The target is a 4-oxalocrotonate tautomerase-like domain-containing protein from Bacillales. Its site combines a β-strand, open to backbone pairing, with a largely hydrophobic helix face.

Target sequence: MPIINIDCWEGFNEEQKKEWIKELTVVTNKLFNIPPDKILVILRDTPLINWGQAGAVAADPDFLENSRITELKLEA

The starting design, a 76-residue minibinder, meets this site mainly with one helix and one strand.

Starting sequence: SQPKKLKELALRVLRFPRRLMRGGSARAYFGFTFDKSEEDVDNPAEIVAEAQAEVEAEAAGEDDGSEATLIVNIVQ

Here is the predicted structure of the unmutated complex.
Amino acid sequence: MPIINIDCWEGFNEEQKKEWIKELTVVTNKLFNIPPDKILVILRDTPLINWGQAGAVAADPDFLENSRITELKLEA
Amino acid sequence: SQPKKLKELALRVLRFPRRLMRGGSARAYFGFTFDKSEEDVDNPAEIVAEAQAEVEAEAAGEDDGSEATLIVNIVQ
């Protein structure tokens, strides 16, 4: 039973989420010949303050740059 | 065939949020996992990285005010 788990930033409305789930179900059925009732799609809205990458928080305006660092700079 | 199917699914996951945000000023990041242990796919992370690179190249050629970044976890 396939499970498509999606963590995403908050901001999609109800209609967009329904369309996303429908499309992913249709595509998975078509590609893998799996009956729709065996395809699980889970969308999890994540507040931007709860989203981190490379130590940067998505709520911060510099997230795009700071989330791409490959080494941590220690300032202590 | 299975590597191609996984790539097509990854492309559909990656392109969908961008399509929804087109014409808007929203930004969204998302990640997905595909949990289907019955699919034998060599190097699933590499296949998804290929799909991510294709979508990022498409975004670089289009300046529509939207941004989507993918973090992919594949569980087998």

All structures and outcomes here are computed predictions, not measurements. Each variant is made from, and compared with, the best design so far, called the template.

## Variant 1

Is p.Phe34Leu likely to harm binding?

Result: No, it is predicted to be neutral, and the template stays. The binder's strand residue Phe34 rests against target Pro2, Ile4 and Phe32. Leucine only grazes target Ile3 and Ile4, yet this smaller hydrophobic group seems to suffice.

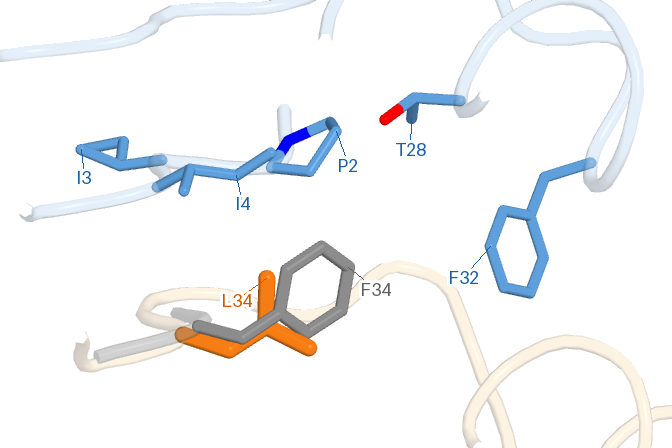
The p.Phe34Leu site, with the old side chain gray, the new one orange, and target residues including Pro2, Ile4 and Phe32 blue. Throughout, dashed lines are the polar contacts of just the one model drawn; the text follows the consensus of the predictions, so the two can differ.

## Variant 2

What consequence does p.Phe32Thr have for binding?

Result: Predicted binding becomes weaker. The binder's Phe32, on the strand, only brushes target Asn5 and Ile6, and the variant cannot be placed reliably. Such light contacts do not explain the loss.

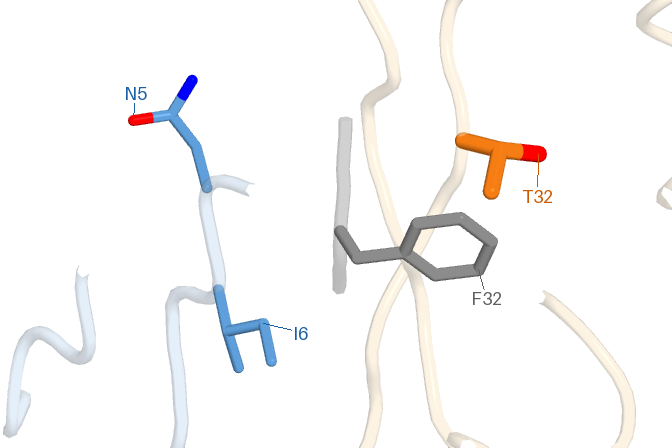
Variant p.Phe32Thr laid onto the template's pose, beside target Asn5 and Ile6.

## Variant 3

How would you characterise the impact of p.Tyr29Lys on the bound state?

Result: Its modelled stability is about the same, and the template stays. The binder's strand residue Tyr29 pairs backbones with target Trp9 and lies against Trp9, Trp51 and Phe63. Lysine merely skims target Asp7 and Trp51, suggesting that tyrosine's aromatic contacts are dispensable.

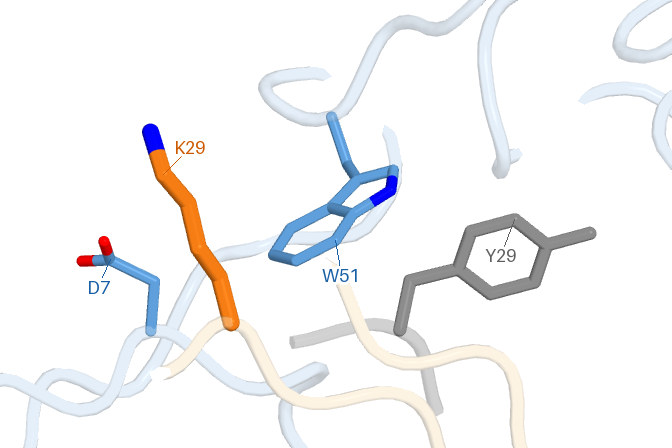
Substitution p.Tyr29Lys near target Asp7 and Trp51, with the old binder laid onto the new pose.

## Variant 4

Does p.Phe34Ser improve binding, or is it a liability?

Result: It is a predicted liability. No dependable pose emerges. Small, polar serine probably cannot cover target Pro2, Ile4 and Phe32 as the ring does.

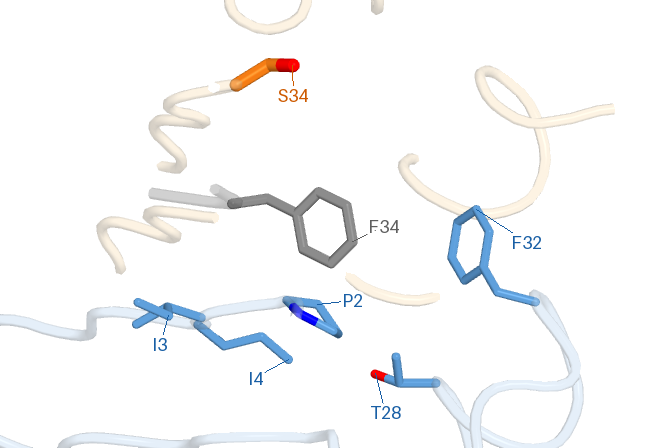
Variant p.Phe34Ser laid onto the template's pose, near target Pro2, Ile4 and Phe32.

## Variant 5

How is binding affected by p.Phe34His?

Result: Negatively, in the prediction. Histidine offers the same target patch a ring, but a polar one, and the pose is uncertain. Since leucine is tolerated, hydrophobicity appears to matter more here than aromatic shape.

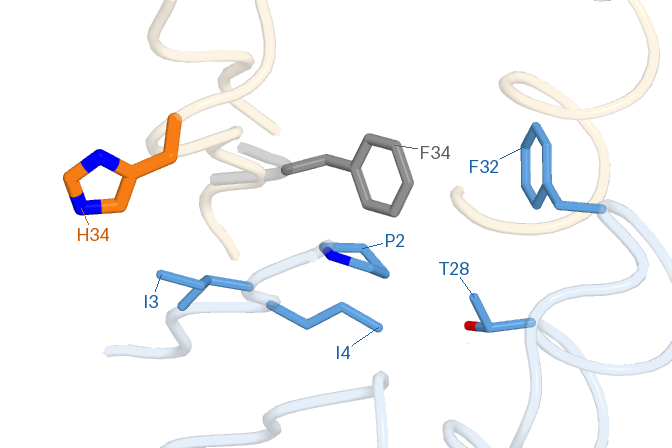
Variant p.Phe34His laid onto the template's pose, near target Pro2, Ile4 and Phe32.

## Variant 6

Is p.Arg12Ala likely to be harmful?

Result: No, it is expected to be neutral, and it is not carried forward. Both residues reach target Val27 from the binder's helix, so arginine's charged tip apparently adds little.

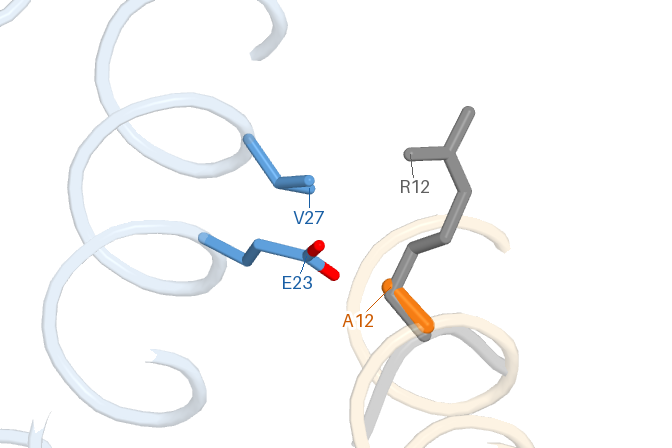
Substitution p.Arg12Ala beside target Glu23 and Val27.

## Variant 7

What does p.Glu8Trp do to binding?

Result: Computed binding weakens. Glu8, on the binder's helix, leans on target Leu31, while the variant has no reliable placement. Either the bulky indole or the lost charge could be responsible.

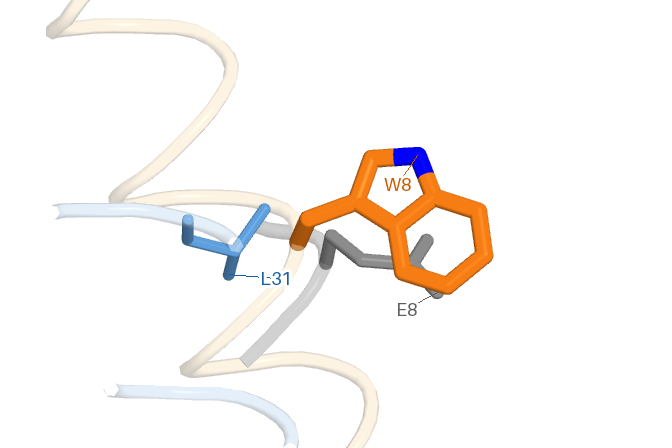
Substitution p.Glu8Trp beside target Leu31.

## Variant 8

What is the impact of p.Tyr29Val on the bound state?

Result: The modelled bound state is greatly stabilised, and this variant becomes the template. The pose shifts: binder position 29 now pairs backbones with target Asp7 instead of Trp9, two residues along, and still contacts Trp51. Valine's branched side chain favors strands and may settle this register better than tyrosine or lysine.

On the helix, binder Leu9 gains target Val27 and Phe32, and binder Leu20 makes a backbone hydrogen bond to target Gln16. Binder Lys5 and Val13 lose their contacts with target Leu31 and Leu24, respectively.

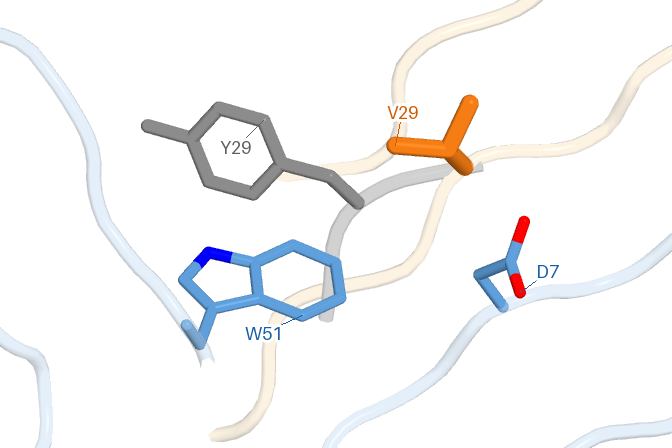
Substitution p.Tyr29Val near target Asp7 and Trp51, with the old binder laid onto the new pose.

## Variant 9

Is p.Phe30Gly an improvement or a liability?

Result: It is predicted to be a severe liability. The binder's Phe30 sits against target Ile6, Trp20 and Leu24, and the variant has no trustworthy pose. Glycine probably both empties this space and loosens the binder's strand.

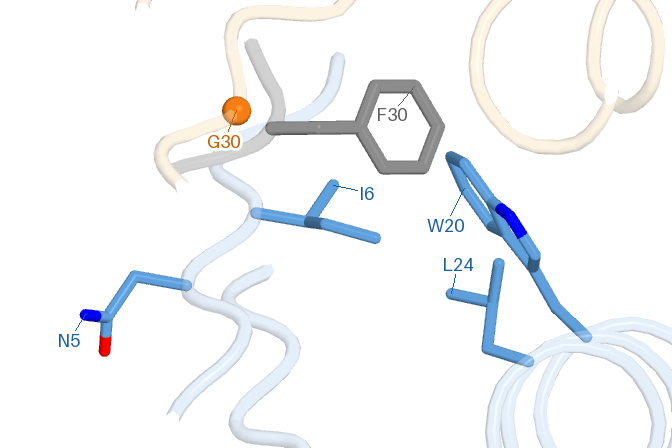
Substitution p.Phe30Gly among target Ile6, Trp20 and Leu24.

## Variant 10

How does binding respond to p.Arg27Ile?

Result: Very negatively, as computed. In the shifted strand, binder Arg27 pairs backbones with target Trp9, lies along Trp9, Trp51 and Phe63, and hydrogen-bonds to Gln53 and Ser67, despite the target's nearby Arg68. The variant's placement is uncertain, but isoleucine's shorter reach and lack of a polar tip are plausible causes.

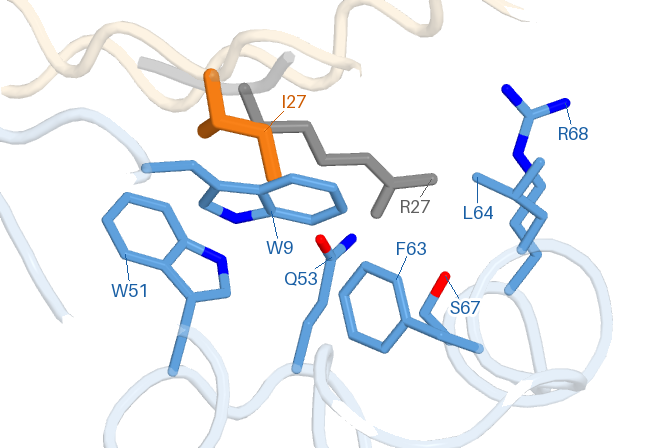
Substitution p.Arg27Ile among target Trp9, Trp51, Gln53, Phe63 and Ser67.

## Variant 11

Is p.Glu67Gln likely to hurt binding?

Result: No, the prediction is neutral, and the template stays. On the binder's second strand, a salt bridge to target Arg68 gives way to a hydrogen bond with target Gln53, apparently an even trade.

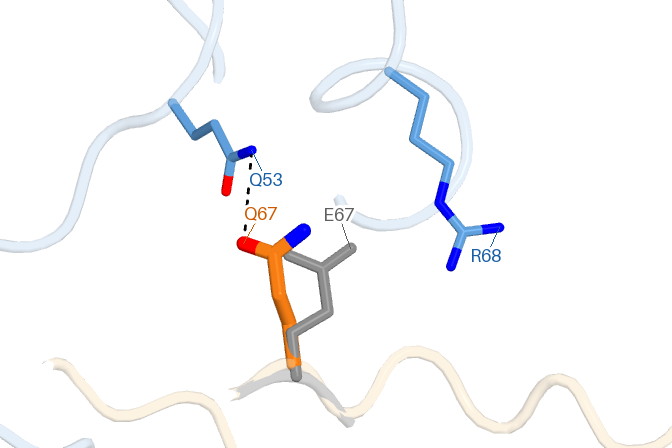
Substitution p.Glu67Gln beside target Gln53 and Arg68.

## Variant 12

What consequence does p.Gly31Thr have for binding?

Result: Predicted binding becomes stronger, making this the template. Both residues pair backbones with target Asn5, so the contacts do not explain the gain. Threonine may stiffen the binder's strand where glycine leaves it flexible.

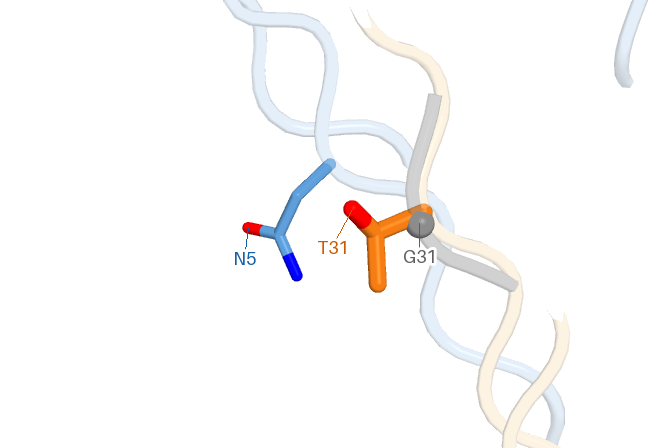
Substitution p.Gly31Thr beside target Asn5.

## Variant 13

How would you describe the effect of p.Phe30Trp on the bound state?

Result: It is predicted to be destabilised. Tryptophan meets the same target residues as phenylalanine: Ile6, Trp20 and Leu24. Binder Lys5 regains its hydrogen bond to the backbone of target Leu31, but binder Leu9 and Ala28 lose target Val27 and Trp20, respectively. The larger ring may wedge the surfaces apart.

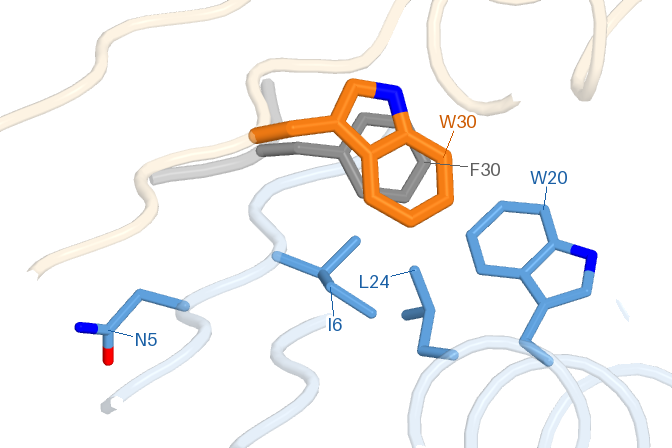
Substitution p.Phe30Trp among target Ile6, Trp20 and Leu24.

## Variant 14

With Thr31 in the template, does p.Arg27Ile help or hinder binding?

Result: It again greatly hinders predicted binding. Isoleucine keeps the backbone pairing and the contacts with all three target aromatics, but loses the hydrogen bonds to target Gln53 and Ser67, which suggests that arginine's tip matters. Other losses may contribute: binder Leu9 leaves target Val27, and binder Glu38 leaves target Pro2 and Ile34.

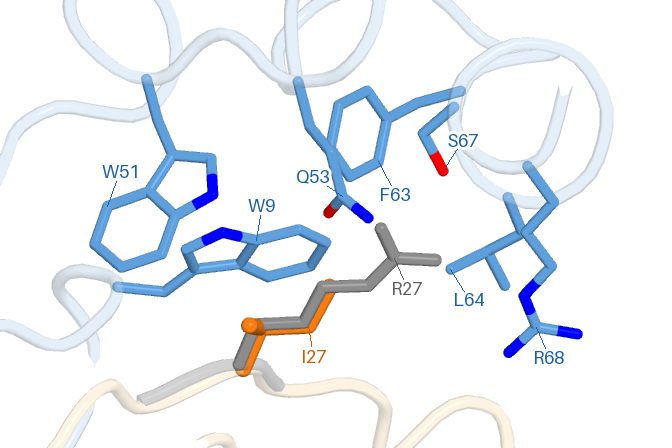
Substitution p.Arg27Ile with target Trp9, Trp51, Gln53, Phe63 and Ser67.

## Variant 15

How is binding affected by p.Pro17Glu/p.Phe30Thr?

Result: Very positively, in the prediction, and both substitutions enter the template. On the binder's helix, Pro17 has no consistent target contact, whereas Glu17 rests on target Trp20 and hydrogen-bonds to it. On the strand, Phe30's packing against target Ile6, Trp20 and Leu24 becomes a light touch from threonine.

Binder Val13 regains target Leu24, and binder Leu20 trades its backbone hydrogen bond for packing against target Phe12 and Gln16. Removing proline may relax the helix while the smaller threonine lets it approach, but neither substitution is tested alone, so neither can take the credit.

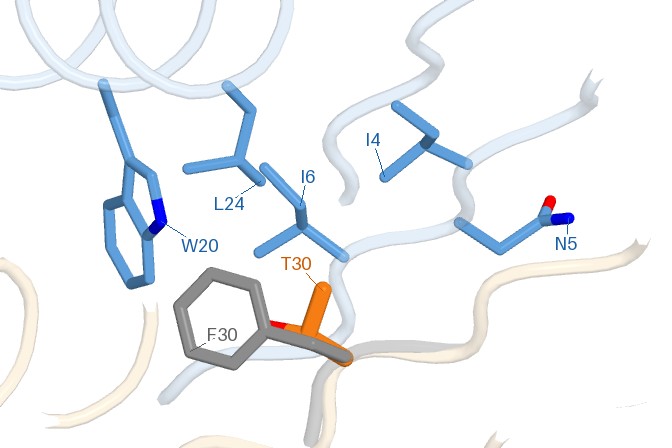
Substitution p.Phe30Thr among target Ile4, Ile6, Trp20 and Leu24.

## Variant 16

Is p.Phe32Gly likely to harm binding?

Result: Yes, the predicted harm is large. The binder's Phe32 now rests on target Ile4, and the variant cannot be positioned reliably. Threonine also fares worse here, so the ring may support the binder's own fold as well as this contact.

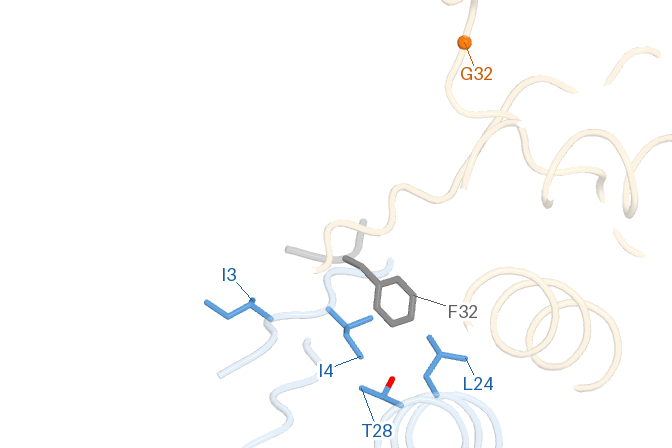
Variant p.Phe32Gly laid onto the template's pose, near target Ile3, Ile4, Leu24 and Thr28.

## The design and its target

The best design carries p.Pro17Glu/p.Tyr29Val/p.Phe30Thr/p.Gly31Thr. It is predicted to bind far better than the start, and its interface is modelled with confidence.

Final sequence: SQPKKLKELALRVLRFERRLMRGGSARAVTTFTFDKSEEDVDNPAEIVAEAQAEVEAEAAGEDDGSEATLIVNIVQ

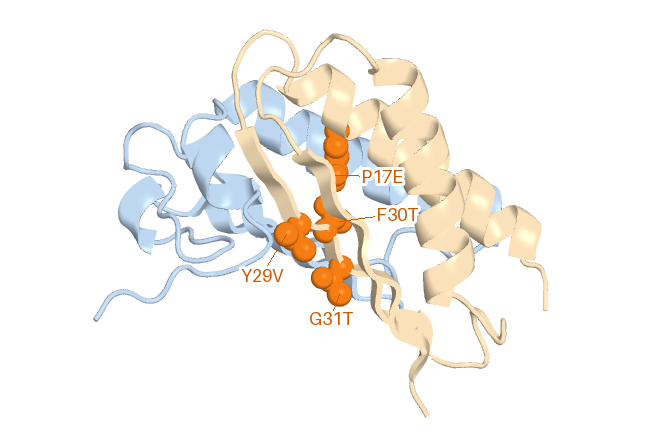
The whole final complex, with the target pale blue, the binder pale orange, and side chains that differ from the start as orange spheres.

The predictions favor a binder strand whose positions 27, 29, 31 and 33 pair with target Trp9, Asp7, Asn5 and Ile3. On that strand they prefer arginine at 27, spanning the target's aromatics to reach polar partners, β-branched residues at 29 and 31, and phenylalanine at 32. Position 34, tested only in the starting design, suits a hydrophobic side chain. Alongside, the binder's hydrophobic Leu9, Val13, Phe16 and Leu20 cover the target's helix, and binder Glu17 and Thr30 are favored as a pair near target Trp20.

Binder positions 12 and 67 each tolerate the substitution tried. The predictions argue against isoleucine at 27, glycine at 30 or 32, threonine at 32, polar residues at 34, and tryptophan at 8 or 30.